# Mutating a nanobody against ribosomal protein bS6

The target was small ribosomal subunit protein bS6 from Chloroflexota: MRQYELILILQPDLDEETRSGVIERVNTMIIESGGEIIKTDIWGTRQLAYEIQDFREGFYIYMEVSLSPASSTDFSQNLRYIEPIIRYMLIKED

The starting binder was a 121-residue nanobody: EVQLLESGGGLVQPGGSLRLSCAASGFTFRILMEYWVRQAPGKGPEWVSTIFESDGDTYYADSVKGRFTISRDNSKNTLYLQMNSLRAEDTAVYYCAKEVLDPSHRLQDYRGQGTLVTVSS

Computed backbone of the complex, before any changes:
């Protein structure tokens, strides 16, 4: 098991119910892969220095998670299927 | 002290090429992404290209797709922008920039002082 920083960037202007549903789905994916959620910080809406899918803002969620290195690739690929997530960054901690 | 130093700008003819470099020093933070922004005289800043640290994915503004290539040499801690088939409208001051996560888990953006690219016959 390794610790990772996971930064999710969601579409701006989602209602709170939709955002909570995305977080719950990500949490479930982590737990079902045998991982653990260590910390979740909501950073909120931030202006992007670039454009993603025609969005100039994104809603940032910061997480610290524990995943096996073997499952981290599949986890990252499965995040692509969550439509409200416009970008993610999974970064291994030293 | 965190520093970003751009270089490689200059005067070039239309159709020519330049490679910009951005040397980074003093970073002890987690780099999330690195990008280039340009500002033409009398205009606002325009995003050019981004590379993400996590997976190396690259993105380009439509105005530069197929002509510009962003890349990174991790052994030299240097970001590059290869600019080919340059046009007069590419004339601008080019800035490299990084989005980082500091040890207190705050997002911070750093930008260099810029390097001038002039495309003129």
């Amino acid at each position: 098991m390794r610790q990772y920083e996971l930064i999710l960037i969601l579409q701006p202007d989602l209602d709170e119910e939709t955002r909570s549903g995305v977080i719950e789905r990500v949490n479930t994916m982590i737990i079902e892969s045998g991982g653990e959620i260590i910390k979740t910080d909501i950073w909120g809406t931030r202006q992007l220095a670039y454009e993603i899918q025609d969005f100039r803002e994104g809603f940032y969620i910061y997480m610290e998670v524990s995943l096996s290195p073997a499952s981290s690739t599949d986890f990252s690929q499965n995040l692509r299927y969550i439509e409200p997530i416009i970008r993610y960054m999974l970064i291994k901690e030293d | 002290e965190v520093q970003l130093l751009e270089s490689g700008g200059g005067l070039v003819q239309p159709g020519g090429s330049l490679r910009l470099s951005c040397a980074a020093s003093g970073f002890t933070f987690r780099i999330l992404m690195e990008y280039w922004v340009r500002q033409a005289p009398g205009k606002g800043p325009e995003w050019v290209s981004t590379i993400f640290e996590s997976d190396g994915d690259t993105y380009y503004a439509d105005s530069v797709k197929g002509r510009f290539t962003i890349s990174r040499d991790n052994s030299k801690n240097t970001l590059y922008l290869q600019m080919n088939s340059l046009r007069a409208e590419d004339t601008a001051v080019y800035y490299c920039a990084k989005e980082v996560l500091d040890p207190s888990h705050r997002l911070q953006d750093y930008r260099g002082q810029g390097t001038l690219v002039t495309v003129s016959s």

The site lay mostly on the target's β-strands. It included the target's aromatic W43, Y60 and Y62, aliphatic I7, M89 and I91, and charged E5, D41, R46 and R87, along with A49 and Y50 in a loop.

All structures and binding outcomes here were computed, and none was measured. Numbering runs sequentially along each chain and follows no antibody scheme. Each design was made from the best one so far, the baseline, and compared with it. The first baseline, the starting nanobody, could not be placed reliably on the target.

## 1. D55Y

D55Y put an aromatic ring in place of a CDR2 aspartate whose partners were unknown. Our calculations indicated that it disfavored complex formation. The binding mode remained unresolved, so there were no contacts to explain the loss.

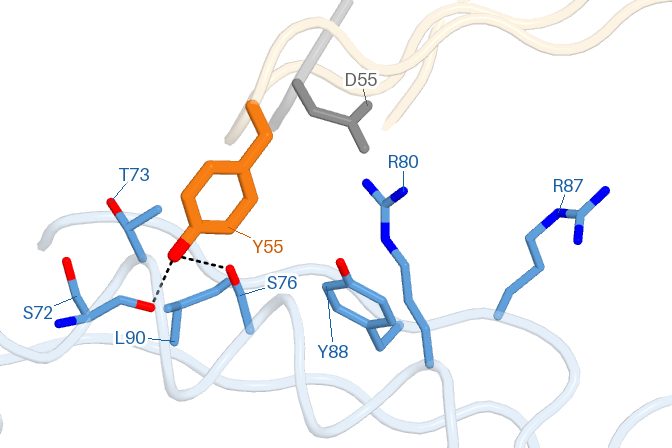
D55Y near target R80, R87, Y88 and L90, with the old side chain in gray, the new one in orange and target residues in blue. Only one of the repeated predictions is pictured each time, with dashes for its possible hydrogen bonds; the discussion ignores those that don't recur across predictions.

## 2. D57R

D57R reversed the charge of another CDR2 aspartate, also without assignable contacts. Grafting it onto the baseline loosened the predicted grip on the target. Again no dependable complex emerged to suggest why, and the starting sequence was kept.

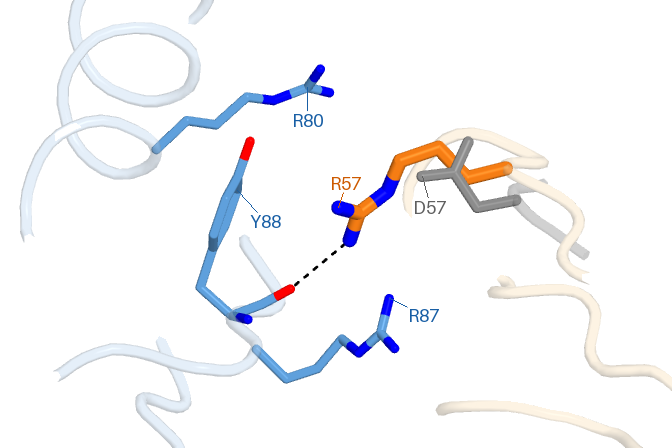
D57R with target R80, R87 and Y88.

## 3. R30Y/L107Q

This design exchanged a CDR1 arginine for tyrosine and a CDR3 leucine for polar glutamine, neither old residue having known partners. If tested, it would be expected to come out behind the baseline. Its placement was uncertain, and the effects of the two mutations could not be separated.

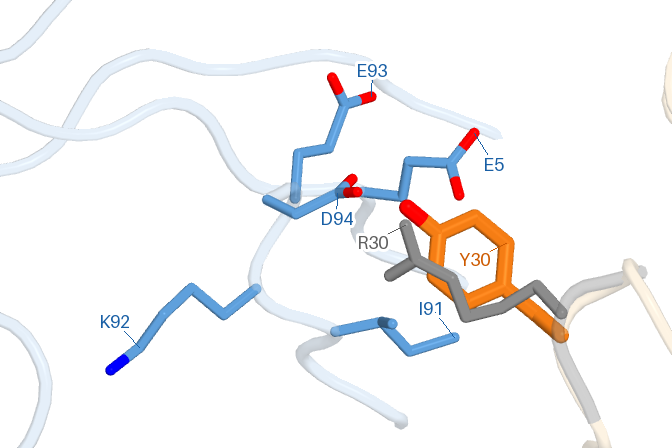
R30Y with target E5, I91, K92, E93 and D94.

## 4. L32F/D55S

L32F enlarged a hydrophobic side chain in CDR1, while D55S removed a charge from CDR2. What the old residues touched was still undefined. The variant was predicted to bind less avidly than the baseline, and it too lacked a reliable orientation from which to read a cause.

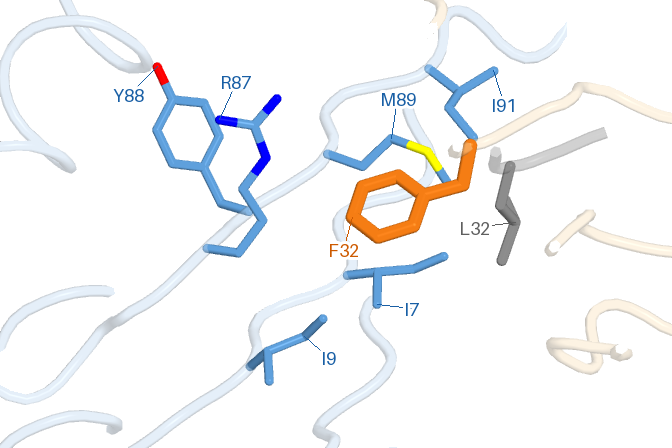
L32F with target I7, I9, M89 and I91.

## 5. L101H

L101H replaced a CDR3 leucine, whose contacts were likewise unknown, with histidine. Against the baseline, it was predicted to make the nanobody a better binder.

A defined complex now appeared, with H101 hydrogen-bonded to target E5 and resting against target W43 and Y62. Histidine probably suited this spot because its ring can lie against aromatic neighbours while offering a hydrogen bond to a carboxylate, which a leucine side chain cannot do. L101H was carried forward.

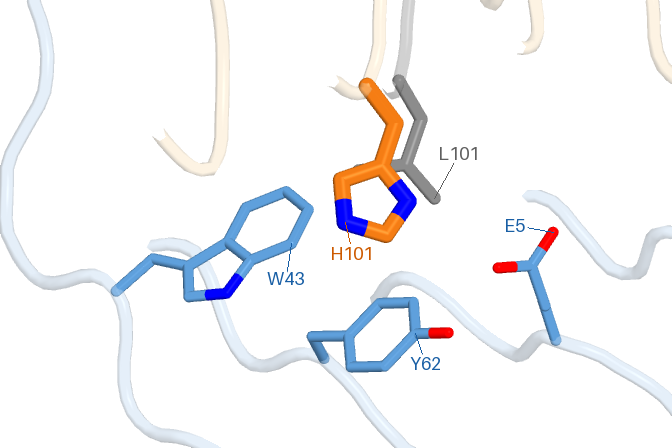
L101H with target E5, W43 and Y62.

## 6. Y35E

Y35 in CDR1 lay against target A49, and Y35E swapped its ring for a flexible acid. The calculations indicated that this strongly disfavored complex formation. The nanobody no longer had a well-defined position. A likely reason is that the target's alanine offered a nonpolar surface for a ring to cover, but nothing to compensate a carboxylate for losing water.

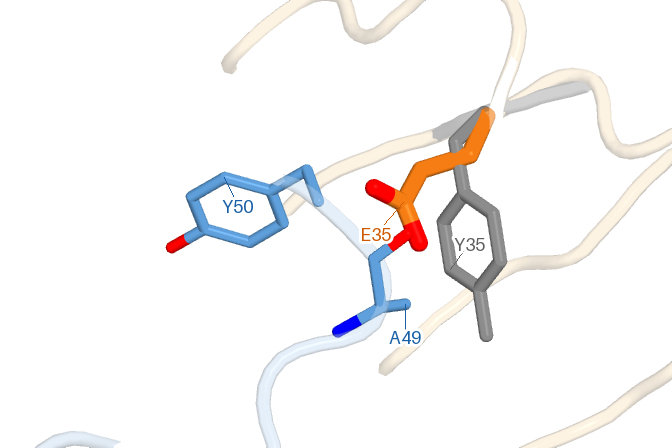
Y35E laid onto the earlier design's pose, with target A49 and Y50.

## 7. D55K

In the baseline, D55 of CDR2 formed a salt bridge with target R87. Introducing D55K greatly weakened the modelled grip, and no trustworthy complex remained. Lysine would have turned an attraction to that arginine into a repulsion. The earlier designs with tyrosine and serine here were also consistent with a preference for the acid.

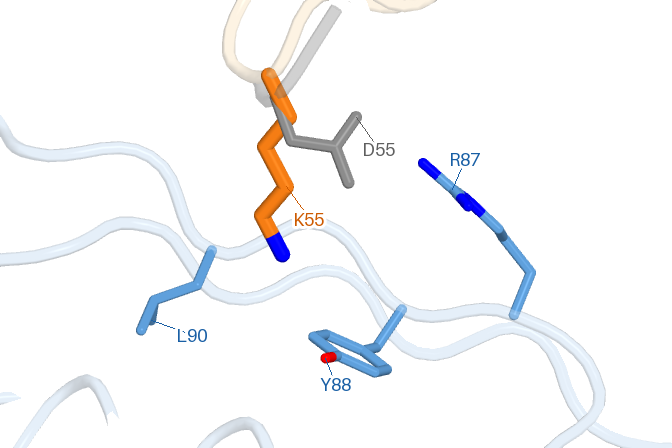
D55K superimposed on the earlier design's pose, with target R87, Y88 and L90.

## 8. F52Y/H105K

F52Y added a hydroxyl to a CDR2 ring that touched target Y50, R87 and M89. H105K changed a CDR3 residue with no persistent target contact. The prediction put this pair ahead of the baseline.

Y52 stayed against target R87 and M89 and made a hydrogen bond to target Y50, while K105 found no steady partner. Nearby, binder T50 came to rest on target Y50 and binder Y59 on target R87, and the binder's D55 and D57 both lost their salt bridges to that arginine. The added hydrogen bond and packing plausibly outweighed those losses, although neither mutation was tried alone. Both joined L101H in the baseline.

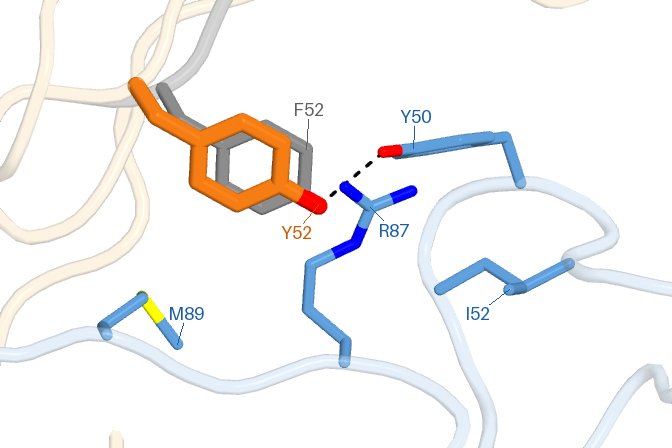
F52Y with target Y50, I52, R87 and M89.

## 9. Y35A

Y35A cut the CDR1 tyrosine that covered target A49 down to a methyl group. The variant was expected to bind far less avidly than the baseline, and its binding mode could not be resolved. Since alanine introduced no charge, the simplest explanation for both this result and Y35E was loss of the large ring and its packing.

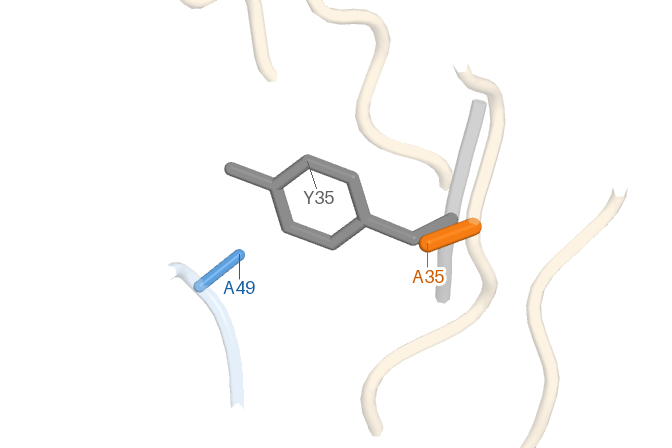
Y35A with target A49.

## 10. Y35D/R106I

Y35D put a short acid in place of the ring on target A49, and R106I made a CDR3 arginine hydrophobic. R106 had formed a salt bridge with target D41, hydrogen-bonded to the backbone of target I42 and leaned on target W43, although it sat near the like charge of target R46.

The pair was predicted to leave a much poorer binder, with no settled placement. Isoleucine could not have reproduced the arginine's polar contacts, but losing Y35 might have been enough on its own.

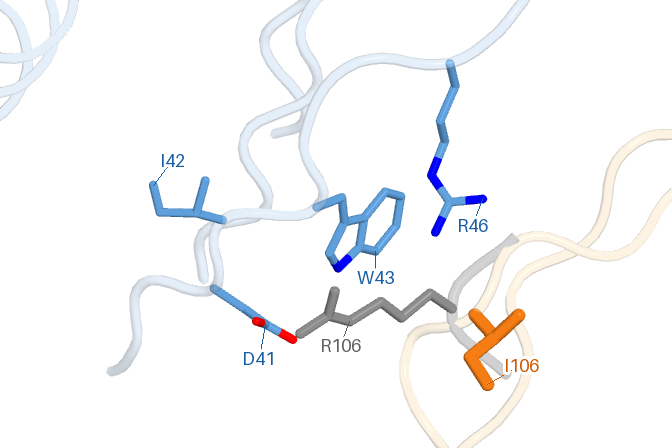
R106I laid onto the earlier design's pose, with target D41, I42, W43 and R46.

## 11. L32I/R106E

L32I moved the branch point of a CDR1 side chain that touched target I7. R106E reversed the charge of the residue paired with target D41. By our calculations, the combination heavily disfavored complex formation, and no credible interface was found. Setting a glutamate opposite the target's aspartate seemed the likelier cause, though the altered shape at binder position 32 could also have contributed.

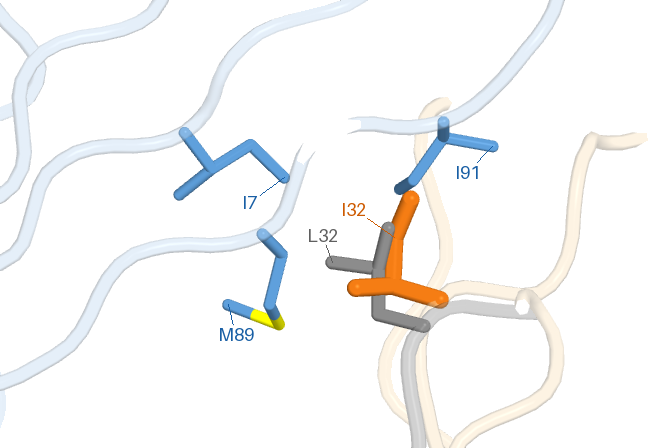
L32I with target I7, M89 and I91.

## 12. L32W/Y52M

L32W placed a bulky indole where leucine met target I7. Y52M removed the CDR2 ring that hydrogen-bonded to target Y50 and contacted target R87 and M89. Grafting both onto the baseline sharply loosened the computed grip and left the orientation undetermined. Tryptophan may have been too large, and methionine lacked both the flat face and the hydroxyl of tyrosine. Either could have been responsible.

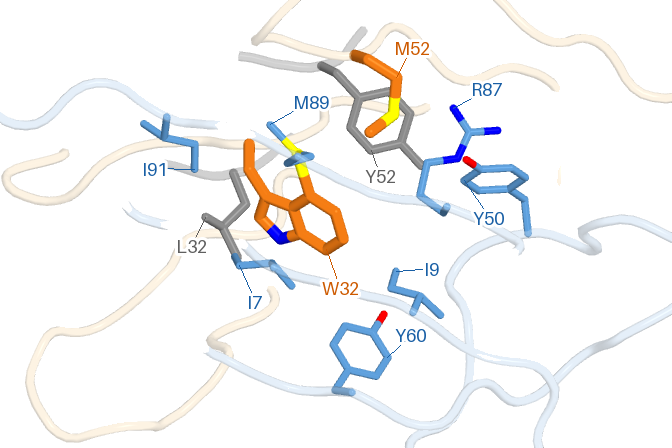
Y52M and L32W with target I7, I9, Y50, R87 and M89.

## 13. Y59V/L107F

Y59V shortened a CDR2 residue that both lay against target R87 and hydrogen-bonded to it. L107F enlarged the CDR3 leucine nestled among target W43, R46 and Y60. In a test, this design would be expected to finish far behind the baseline.

It could not be positioned with confidence. Valine would have given up the hydrogen bond and much of the reach, while phenylalanine may have fitted poorly in the leucine's space, but their shares of the loss were unknown.

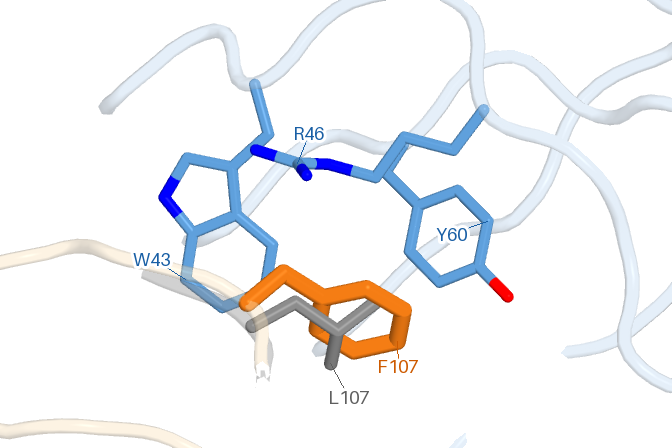
L107F with target W43, R46 and Y60.

## 14. E99L/L107H

Both mutations lay in CDR3, where E99 only grazed target Y60 and L107 contacted target W43, R46 and Y60. The E99L/L107H variant was predicted to bind less avidly than the baseline.

The nanobody shifted on the target. L99 reached target I7 and M89, while H107 retained only target W43. Binder M33 gained contact with target M89, and binder Y35 left target A49 to lie on target Y50 and hydrogen-bond to target R87. Binder R30 and L32 came away from target I91 and I7, respectively. The new contacts apparently did not repay those given up.

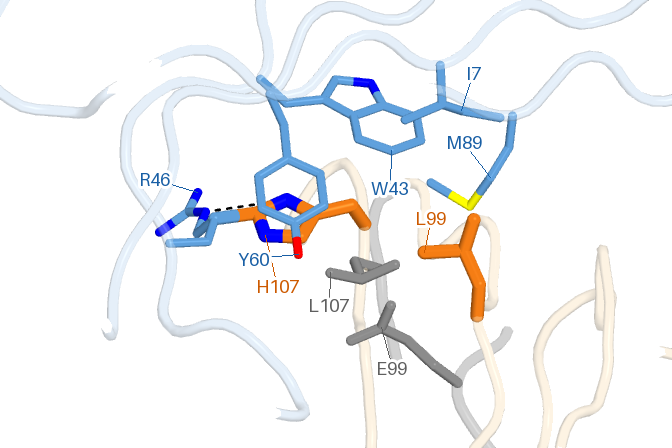
L107H and E99L with target I7, W43, R46, Y60 and M89.

## 15. M33Y

M33Y replaced a CDR1 methionine that rested on target Y50. It was predicted to leave the nanobody about as good a binder as the baseline. Y33 touched both A49 and Y50 of the target, but the hydrogen bonds from binder Y59 to target R87 and from binder R106 to the target I42 backbone disappeared. Gains and losses may have cancelled, and M33 was retained.

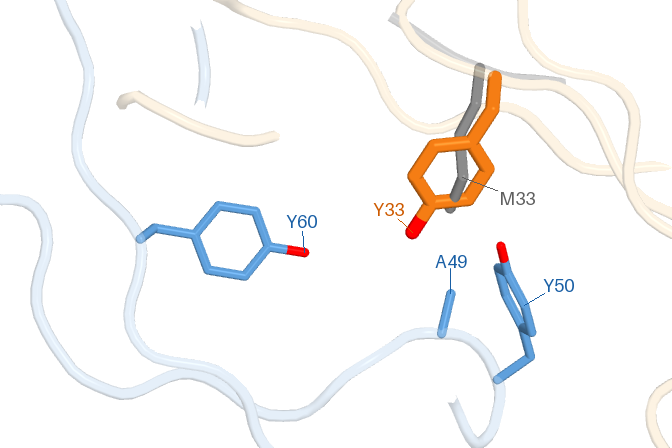
M33Y with target A49, Y50 and Y60.

## 16. S54Y

S54Y put a large ring in place of a CDR2 serine that sat against target M89. The calculations indicated that it disfavored complex formation. Yet Y54 kept that contact, reached target I91 and hydrogen-bonded to the backbone of target Y88. These contacts did not explain the result, though accommodating the ring may have carried a cost. Serine stayed.

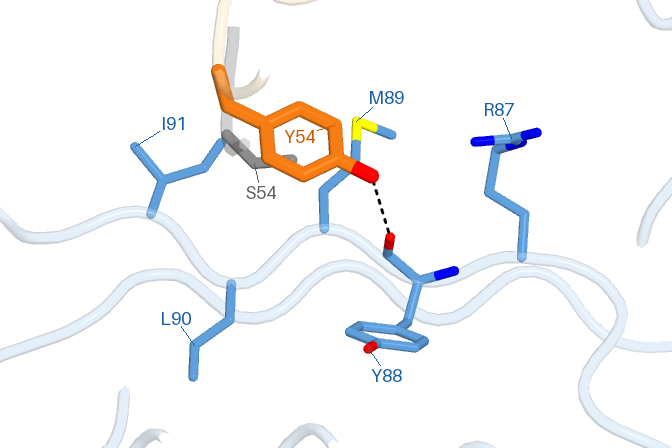
S54Y with target Y88, M89 and I91.

## 17. D57S

D57S substituted a small, neutral side chain for the CDR2 aspartate that had lacked a steady target partner since design 8. Adding it to the baseline greatly improved the predicted grip.

S57 made no lasting contact either, and binder R106 lost its hydrogen bond to the target I42 backbone, so the contacts did not account for the gain. Perhaps an unpaired charge beside the interface was costly. That would fit the poorer showing of arginine here, although D57R was tried in a different background. D57S was carried forward.

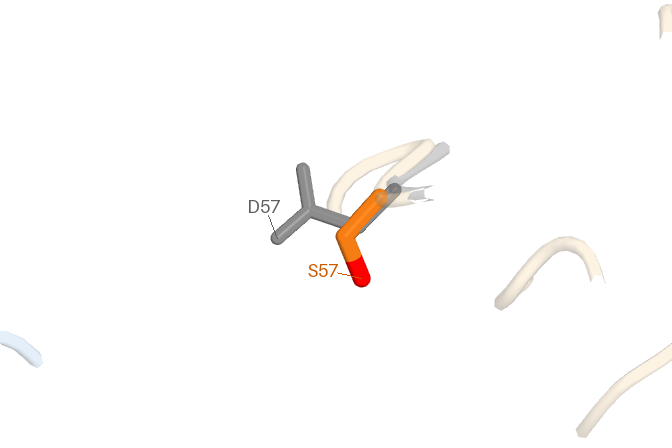
D57S, with no target residue close enough to be drawn.

## 18. R30W/L107I

R30W replaced a CDR1 arginine that formed a salt bridge with target E5, lay along target I91 and hydrogen-bonded to the backbone of target K92. L107I reshaped the side chain touching target W43, R46 and Y60. If tested, the pair would be expected to fall well behind the baseline.

No reliable complex was obtained. Tryptophan could not have kept the salt bridge, and β-branched isoleucine may have packed less comfortably than leucine, but neither effect was isolated.

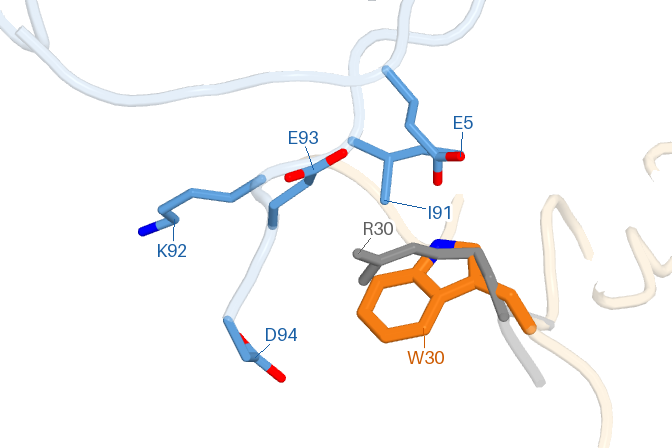
R30W with target E5, I91, K92, E93 and D94.

## The resulting nanobody

The best design overall was design 17, F52Y/D57S/L101H/H105K. It was predicted to bind far better than the starting nanobody, with a confidently modelled interface.

Its sequence was: EVQLLESGGGLVQPGGSLRLSCAASGFTFRILMEYWVRQAPGKGPEWVSTIYESDGSTYYADSVKGRFTISRDNSKNTLYLQMNSLRAEDTAVYYCAKEVHDPSKRLQDYRGQGTLVTVSS

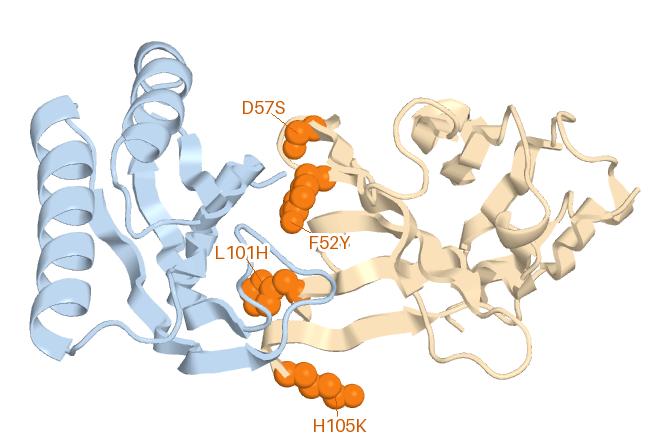
The whole final complex, with the target in pale blue, the binder in pale orange and the side chains that differ from the start as orange spheres.

## What this target wants from a binder

The predictions favored hydrophobic and aromatic packing across the target's strands, supported by matched charges. In CDR3, that meant histidine at 101 against target W43 and Y62, leucine at 107 among target W43, R46 and Y60, and arginine at 106 opposite target D41. In CDR1, it meant leucine at 32 on target I7 and arginine at 30 opposite target E5. Of these, only position 101 was changed alone, so the other preferences are less certain.

Around the target's A49 and Y50, the models favored close cover from binder M33, Y35, T50, Y52 and framework W47. The ring at 35 appeared especially important, whereas 33 accepted either methionine or tyrosine. Binder Y52 and Y59 combined packing on target R87 with hydrogen bonds, and elsewhere in CDR2 the predictions preferred small serines at 54 and 57. Binder K105 had no demonstrated role of its own.

The calculations argued against replacing the binder's Y35 with a small or acidic residue, putting a positive charge at 55 or 57, or placing tyrosine at 54 or 55. Paired changes that disturbed binder R30, L32, R106 or L107 also fared poorly. Extra contacts alone were an unreliable guide, since S54Y added them and lost predicted affinity, while D57S added none and gained a great deal.